Designing an antibody against a Bacteroidales helix-turn-helix protein

A tyrosine on one of the target's helices stands out at this site, with the antibody's heavy-chain loops gathered around it. The target is a helix-turn-helix type 11 domain-containing protein from Bacteroidales, and the binder is an Fv. All structures and binding effects here are model predictions, so experiments might show something different.

Target sequence: MKRIDLKKVLRMDFMIQHRCTGTPVEFAKKLELSRSVLFEYLAYLRYDLGIDILYDKYQCTYHYDGTNLYTALGLTPESNN

Starting antibody, numbered sequentially along each chain: VH: QVQLVQSGAEVKKPGSSVKVSCKASGGTDDDYSISWVRQAPGQGLEYLGWIYLIYGTTKYNEKFKGRVTITADKSTSTAYMELSSLRSEDTAVYYCARKDYDEEGTHNNLYWGQGTMVTVSS VL: DVVMTQSPLSLPVTLGQPASISCRSSQSVADYSGISYLYWFQQRPGQSPRRLIYKVSNRDSGVPDRFSGSGSGTDFTLKISRVEAEDVGVYYCMQSLYKPRTFGQGTKLEIK

Co-folded model of the target and the binder:
């Protein structure tokens, strides 16, 4: 099983949710990953965790189209009204 | 270009099972998901679940857990939805829908099958 | 499950006039960044559903600009500025933030 850096996953979730990832190359650079390793992380989120991640080529950002990391893990922020 | 063709209409008795197929043609991308949605006569849409074909990951509406099984055969580009222990209220048109995920995760078209009528009657 | 409630369920409209469809969710469908995962679908008679609007207000490709979506919190609206004959059909809202994805009961739009 390939080792996944949880700190990078959490940073990915934040950036995707806030639509501030940039292009795939930019996103990889911000995470200190190669483009190919970025795609491995995205595949893990999409296919192992069932998270609905799309890329908007006009806004140059990844974004969620449904379930995010929190809802995929069954975590509901109760402090958010 | 992508076309989804579903299997034909079926008439089933209560307590039996039905397996509906959804075959994709015309596409070359293998990074996609298939969702299953149903619509009872005169009623709205109801989500059953989905599968990511490349890894076989499935998610289900808990309402149907234990009765619905979604599978896929990537070699034939075909997804399947099987519903067991059929009741009269399972009478509906069953749709498959495909969402593509290319390497960059581009916002892709959503493709729909033509629907499969399943009638459960004694 | 998140319950999506639409009103009206039947909407007769004179050709060329505006139409408005309301959708209410039983709980907020916004994530902690404030984005709401509320979608609108159109099903023309005898056809499969078609996505019109994603994430409240974004039109899908090829959707005419007479369709617009708005709303926040638990209250959402789909508007058609000038109804055309091709707009006849049933309209559904859907939320996708919480599993399972759930649809409203539908609003049937008809020409008077």
């Amino acid at each position: 099983m390939k080792r996944i850096d949880l700190k990078k996953v959490l940073r990915m979730d934040f950036m995707i949710q806030h639509r501030c990832t940039g292009t795939p190359v930019e996103f990889a650079k911000k995470l200190e990953l190669s483009r190919s390793v970025l795609f491995e992380y995205l595949a893990y989120l999409r296919y192992d965790l069932g998270i609905d991640i799309l890329y908007d080529k006009y806004q140059c950002t990844y974004h969620y189209d449904g379930t995010n990391l929190y809802t995929a893990l069954g975590l509901t922020p109760e402090s958010n009204n | 270009q992508v076309q989804l063709v579903q299997s034909g209409a079926e008439v089933k008795k209560p307590g039996s099972s039905v397996k509906v197929s959804c075959k994709a043609s015309g596409g070359t991308d293998d990074d996609y998901s298939i969702s299953w949605v149903r619509q009872a006569p005169g009623q709205g849409l109801e989500y059953l679940g989905w599968i990511y074909l490349i890894y076989g990951t499935t998610k289900y509406n808990e309402k149907f857990k234990g009765r619905v099984t979604i599978t896929a055969d990537k070699s034939t580009s075909t997804a399947y939805m099987e519903l067991s222990s059929l009741r009269s209220e399972d009478t509906a048109v069953y749709y498959c829908a495909r969402k593509d995920y290319d390497e960059e995760g581009t916002h892709n078209n959503l493709y729909w099958g033509q629907g499969t009528m399943v009638t459960v009657s004694s | 499950d998140v319950v999506m409630t639409q009103s009206p369920l039947s909407l007769p409209v004179t050709l060329g006039q505006p139409a408005s469809i309301s959708c209410r969710s039983s709980q907020s469908v916004a994530d902690y960044s404030g984005i709401s995962y509320l979608y609108w679908f159109q099903q023309r008679p005898g056809q499969s559903p078609r996505r019109l609007i994603y994430k409240v207000s974004n039109r899908d490709s090829g959707v005419p600009d007479r369709f617009s979506g708005s709303g926040s919190g638990t209250d959402f609206t789909l508007k058609i500025s000038r109804v055309e004959a091709e707009d006849v059909g049933v309209y559904y809202c859907m939320q996708s933030l919480y599993k399972p994805r759930t649809f409203g009961q539908g609003t049937k739009l008809e020409i008077k």

That tyrosine is target Tyr47. Elsewhere, target Asp52 on a strand and Asp65 in a loop meet positive side chains, while the light chain covers target Gln17 to Arg19 and much of His63 to Thr71. Each design is built on the best so far, the baseline, and compared with it.

Does heavy Y55F/light Y37E make this antibody a weaker binder? Yes, far weaker in the prediction. Heavy Tyr55 lies against target Tyr47, and light Tyr37 covers target Tyr64, Asp65 and Gly66. The variant cannot be placed reliably. Putting glutamate beside an aspartate plausibly trades packing for repulsion, though either substitution could be responsible.

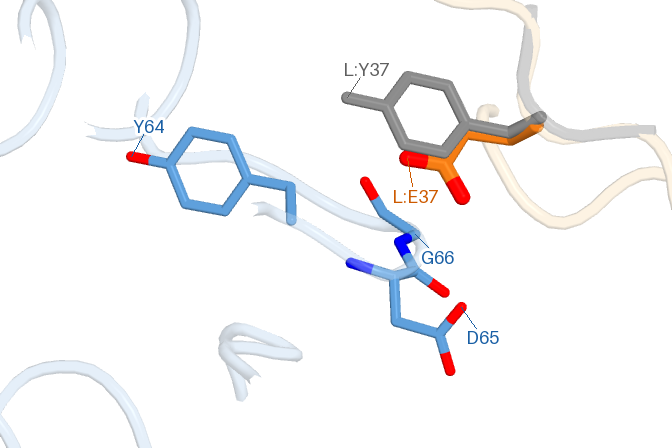
Light Y37E laid onto the baseline pose, with the old side chain gray, the new one orange, and target Tyr64, Asp65 and Gly66 blue. Each close-up shows one of several predicted models, with close polar atoms joined by dashes; the text counts only contacts that most of the models share.

Does heavy T57F/light S33H favour binding or disfavour it? It strongly disfavours predicted binding. Heavy Thr57 and light Ser33 hydrogen-bond to the target backbone at Tyr47 and Gln17, respectively. No dependable structure emerges for the variant, but rings may fit poorly where small hydroxyl side chains approach the backbone so closely.

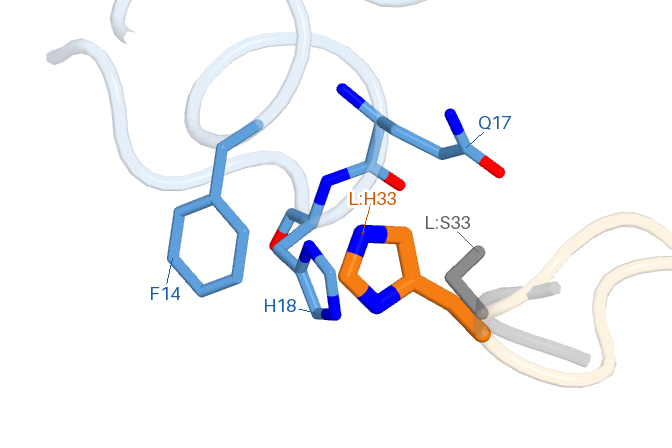
Light S33H laid onto the baseline pose, near target Phe14, Gln17 and His18.

Suppose we are deciding whether to order light I35S/L97S: does it bind better or worse than the baseline? Worse; predicted binding drops. Light Ile35 rests on target Arg19, and light Leu97 on target Thr71. The new arrangement is uncertain, although two serines would presumably offer less nonpolar surface for packing.

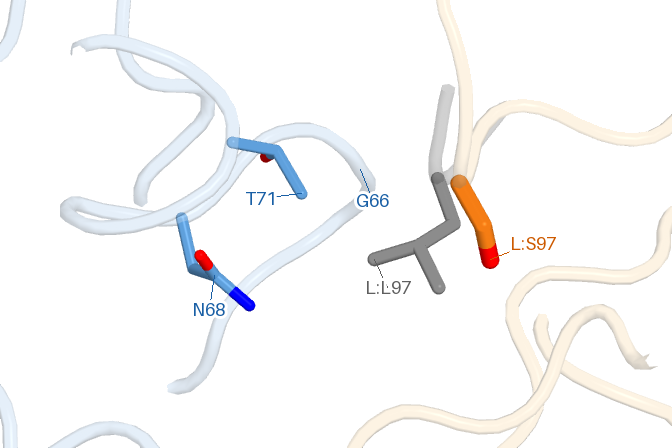
Light L97S laid onto the baseline pose, near target Gly66, Asn68 and Thr71.

Is a colleague right that heavy Y52L/G105I binds more poorly? No, computed binding is comparable, and the baseline stays. Heavy Leu52 keeps the tyrosine's contact with target Tyr47 but loses Arg46 and Gly50. Heavy Ile105 only grazes target Tyr55, where glycine makes a backbone hydrogen bond. The contacts do not explain why these losses cost so little.

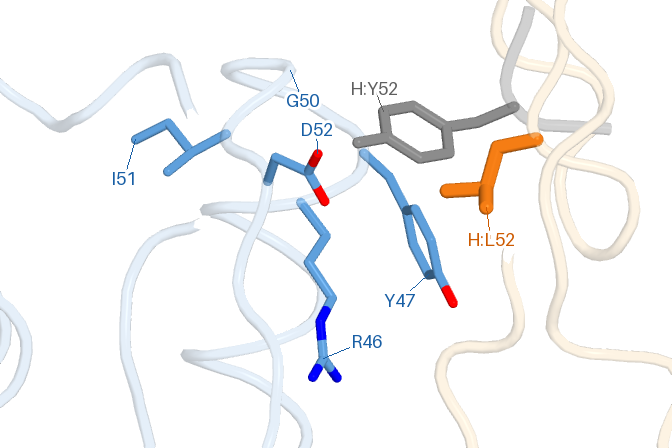
Heavy Y52L beside target Arg46, Tyr47, Gly50 and Asp52.

Does light K55F weaken binding? Yes, the predicted loss is large. Light Lys55 hydrogen-bonds to target His63 and the backbone of Tyr64. Phenylalanine's side chain can donate neither bond, which probably explains why this single substitution leaves no trustworthy binding arrangement.

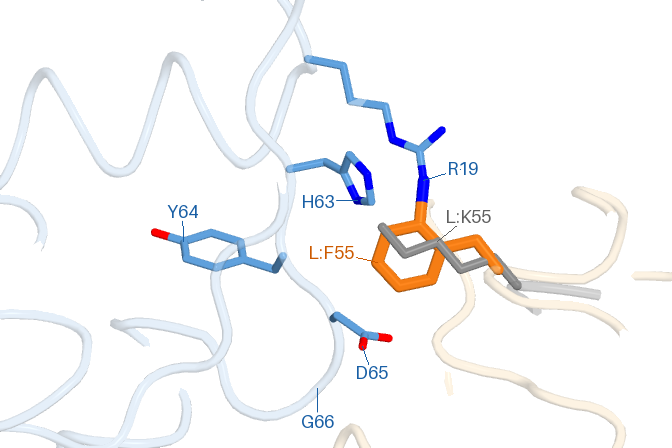
Light K55F beside target His63, Tyr64 and Asp65.

Is binding favoured or disfavoured by heavy D31E/light L97F? Disfavoured, the model says. Heavy Asp31 hydrogen-bonds to target Tyr47, while light Leu97 meets target Thr71 through packing and a backbone hydrogen bond. Larger side chains may disturb either fit, but the variant's position is too uncertain to tell.

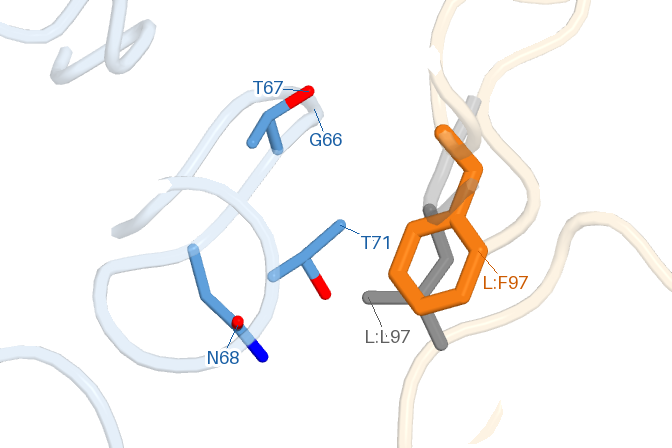
Light L97F beside target Thr67, Asn68 and Thr71.

If we order heavy N108A/light K99I, should we expect better or worse binding? Better; predicted binding improves, and both substitutions enter the baseline. Heavy Asn108 has no steady target partner, whereas alanine brushes target Leu54. Light Ile99 lies against target Thr67 as the lysine does, suggesting that this contact needs no charge. Heavy Glu104 also switches its salt bridge from target Arg35 to Lys57, and heavy Thr106 reaches target Asp56. Neither substitution can take sole credit.

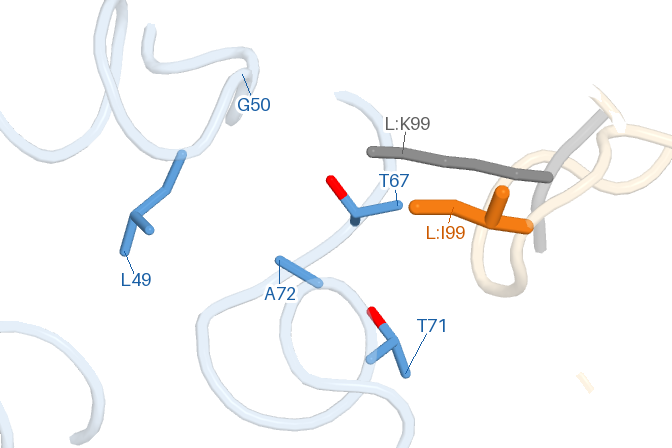
Light K99I beside target Leu49, Thr67 and Thr71.

Is it true, as a colleague thinks, that light Y32V/Y98N binds more poorly? Yes, the prediction agrees. Light Val32 settles against target Gln17, which the tyrosine only skims, but light Asn98 gives up a ring's packing on target Thr71. The antibody also shifts, and heavy Asp31 and Thr57 lose their hydrogen bonds to target Tyr47. New contacts nearby apparently fail to compensate.

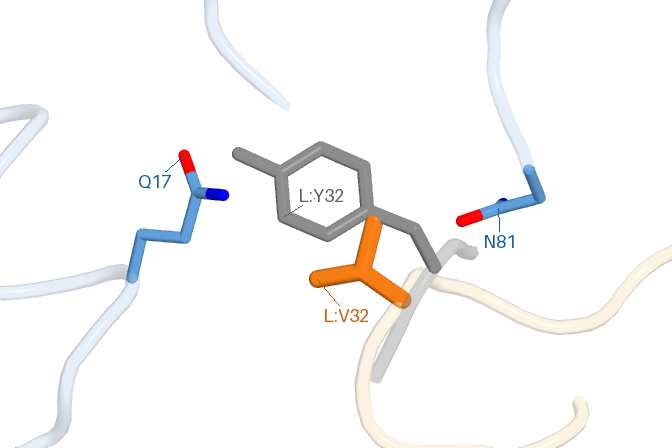
Light Y32V near target Gln17 and Asn81, with the old binder laid onto the new pose.

Does heavy K99D make a weaker binder? Yes, a much weaker one as modelled. Heavy Lys99 forms salt bridges with target Asp52 and Asp65. The variant finds no convincing pose, most likely because aspartate replaces that attraction with repulsion.

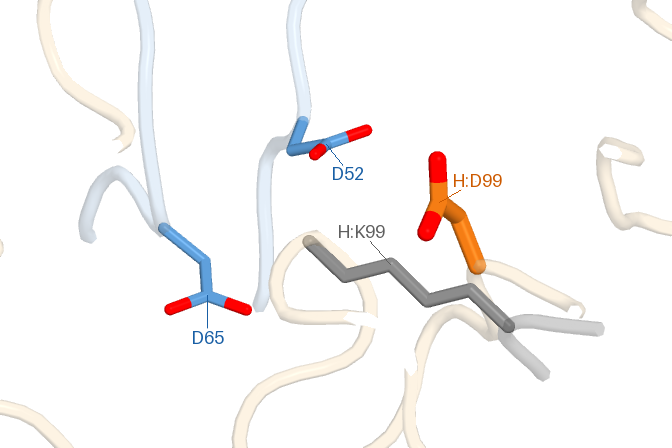
Heavy K99D laid onto the baseline pose, beside target Asp52 and Asp65.

Does heavy Y55R favour binding or disfavour it? It favours predicted binding and is carried forward. Arginine preserves the contact with target Tyr47 and adds a salt bridge to target Asp48, so a long side chain with a positive tip seems to suit this helix. Heavy Tyr52, Lys59 and Gly105 also gain hydrogen bonds to the target backbone.

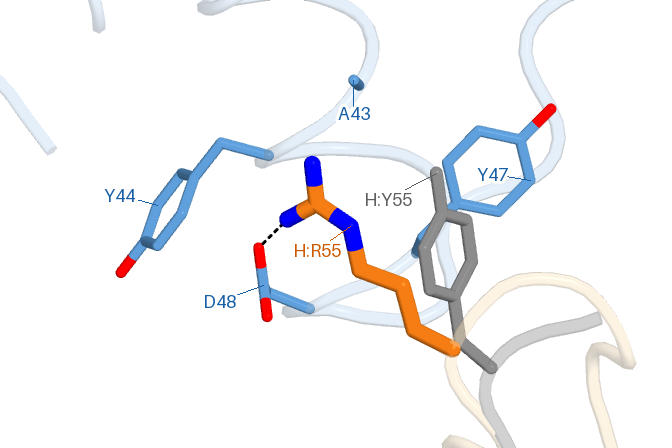
Heavy Y55R beside target Tyr47 and Asp48.

Before ordering heavy G105T, would you expect it to bind better or worse? Better; computed binding improves, and threonine joins the baseline. Yet glycine's backbone hydrogen bond with target Tyr55 gives way to a glancing contact. The contacts do not explain the gain, though threonine might restrain a flexible loop.

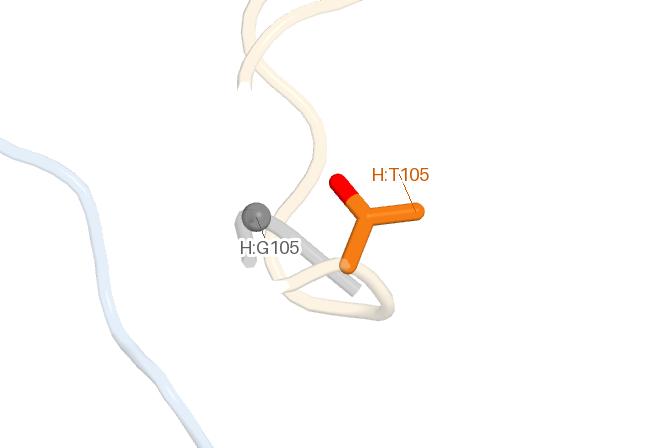
Heavy G105T, with the old binder laid onto the new pose and no target residue close enough to draw.

A colleague suspects that light L97Y binds more poorly than the baseline; is that so? Yes, according to the model. Tyrosine retains leucine's packing and backbone hydrogen bond with target Thr71, and even adds a hydrogen bond to target Asn68. These contacts leave the loss unexplained, a reminder that an extra bond need not help.

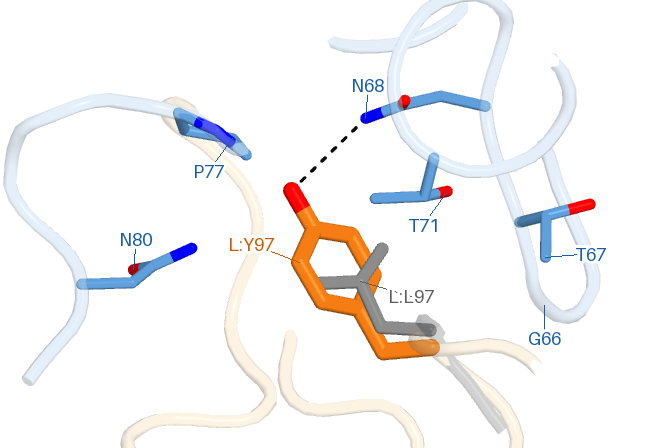
Light L97Y beside target Asn68, Thr71 and Pro77.

Does light I35W weaken the binder? No, predicted binding is essentially unchanged, and isoleucine stays. Both side chains lie against target Arg19, so the position appears to accept extra bulk without rewarding it.

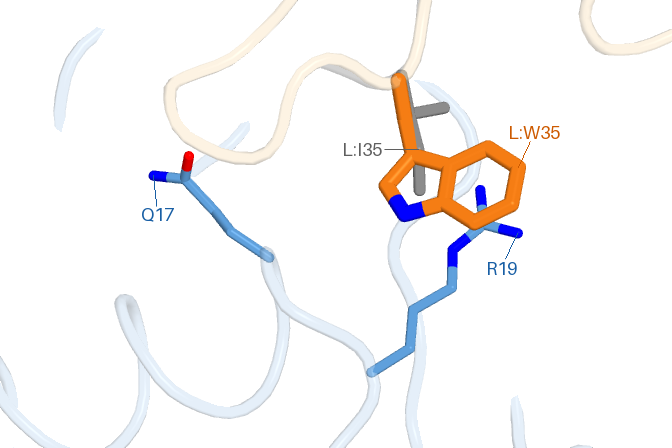
Light I35W beside target Gln17 and Arg19.

Does heavy R55Y/light Y98T work for binding or against it? Strongly against it, in the prediction. Restoring heavy Tyr55 keeps the contact with target Tyr47 but removes the salt bridge to Asp48, undoing an earlier gain. Light Thr98 scarcely reaches target Thr71, where the tyrosine packs, and that may add to the loss.

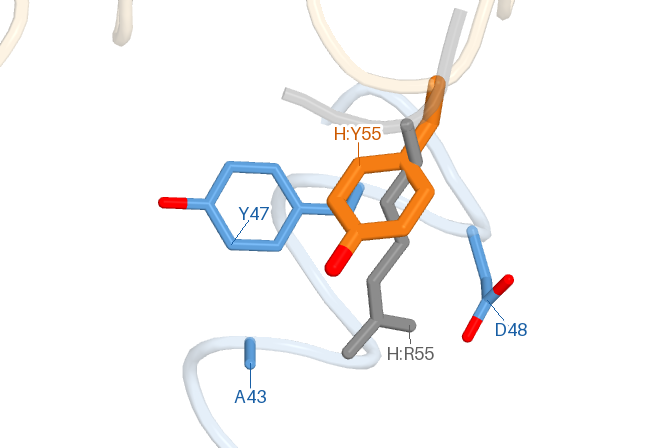
Heavy R55Y beside target Ala43, Tyr47 and Asp48.

Would heavy Y101I/light Y32A, if ordered, bind better or worse than the baseline? Better, the model predicts, and both substitutions are kept. Heavy Tyr101 hydrogen-bonds to target Asp52 and rests on Leu54, whereas isoleucine makes only faint contact. Light Ala32 preserves the backbone hydrogen bond to target Gln17, which needs no ring. Meanwhile heavy Glu103 gains a salt bridge to target Arg46. That may account for the improvement, but the substitutions cannot be judged separately.

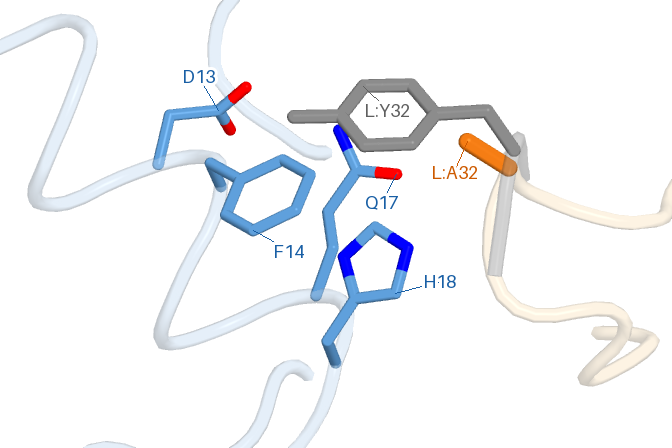
Light Y32A beside target Phe14, Gln17 and His18.

Should we believe a colleague who says light S33G/Y39R binds more poorly? No, predicted binding is comparable, and the baseline stands. Light Gly33 loses serine's hydrogen bond to the backbone of target Gln17. Light Arg39 makes a salt bridge with target Asp65, where tyrosine offers a hydrogen bond, but heavy Lys99 loses its bond to that aspartate's backbone. Gains and losses may cancel.

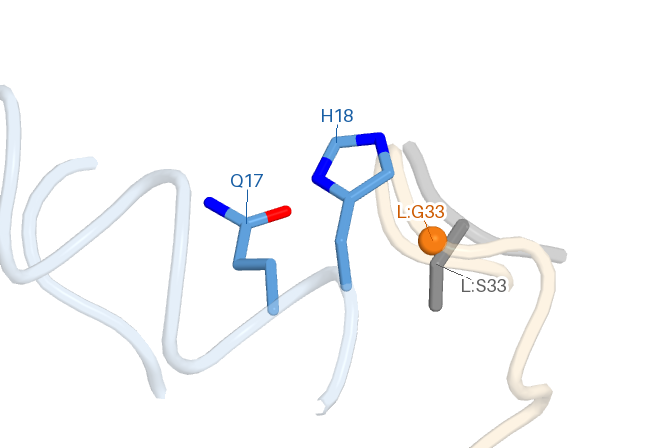
Light S33G beside target Gln17 and His18.

The best design overall carries heavy Y55R/Y101I/G105T/N108A and light Y32A/K99I. Its interface is modelled with confidence, and it is predicted to bind far better than the starting antibody.

Final sequence: VH: QVQLVQSGAEVKKPGSSVKVSCKASGGTDDDYSISWVRQAPGQGLEYLGWIYLIRGTTKYNEKFKGRVTITADKSTSTAYMELSSLRSEDTAVYYCARKDIDEETTHANLYWGQGTMVTVSS VL: DVVMTQSPLSLPVTLGQPASISCRSSQSVADASGISYLYWFQQRPGQSPRRLIYKVSNRDSGVPDRFSGSGSGTDFTLKISRVEAEDVGVYYCMQSLYIPRTFGQGTKLEIK

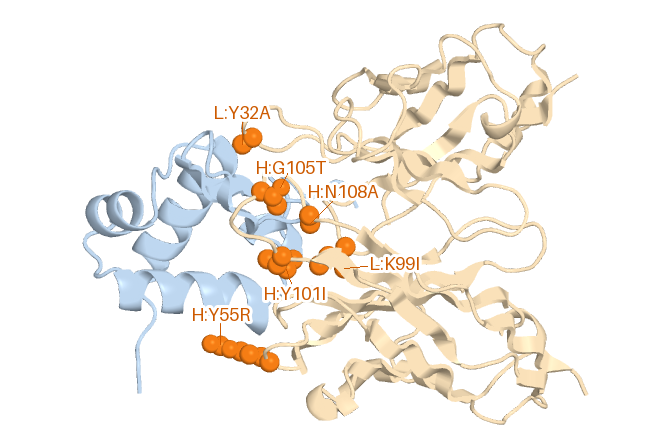
The whole final complex, with the target pale blue, the binder pale orange and the side chains that differ from the start as orange spheres.

What, then, does this target want? The predictions favour positive side chains facing its acids: heavy Lys99 at target Asp52 and Asp65, joined by light Arg101 at Asp52. They also favour arginine at heavy 55, against target Tyr47, although its salt bridge to Asp48 is absent from the final model. Hydrogen bonds from light Lys55 to target His63 and Tyr64 appear important, while heavy Asp31 and Thr57 hold target Tyr47 and heavy Glu103 pairs with target Arg46.

Along target Tyr64 to Thr71, the predictions favour aromatic or nonpolar packing from light Tyr37, Leu97, Tyr98 and Ile99, though much of that evidence comes from paired substitutions. They prefer threonine to glycine at heavy 105, whose backbone bond to target Tyr55 reappears in the final model, and accept smaller residues at heavy 101, heavy 108 and light 32. They argue against acids near target Asp52 and Asp65, rings in place of light Lys55 or Leu97, and, less certainly, shrinking light Tyr98 or enlarging heavy Thr57 and light Ser33 together.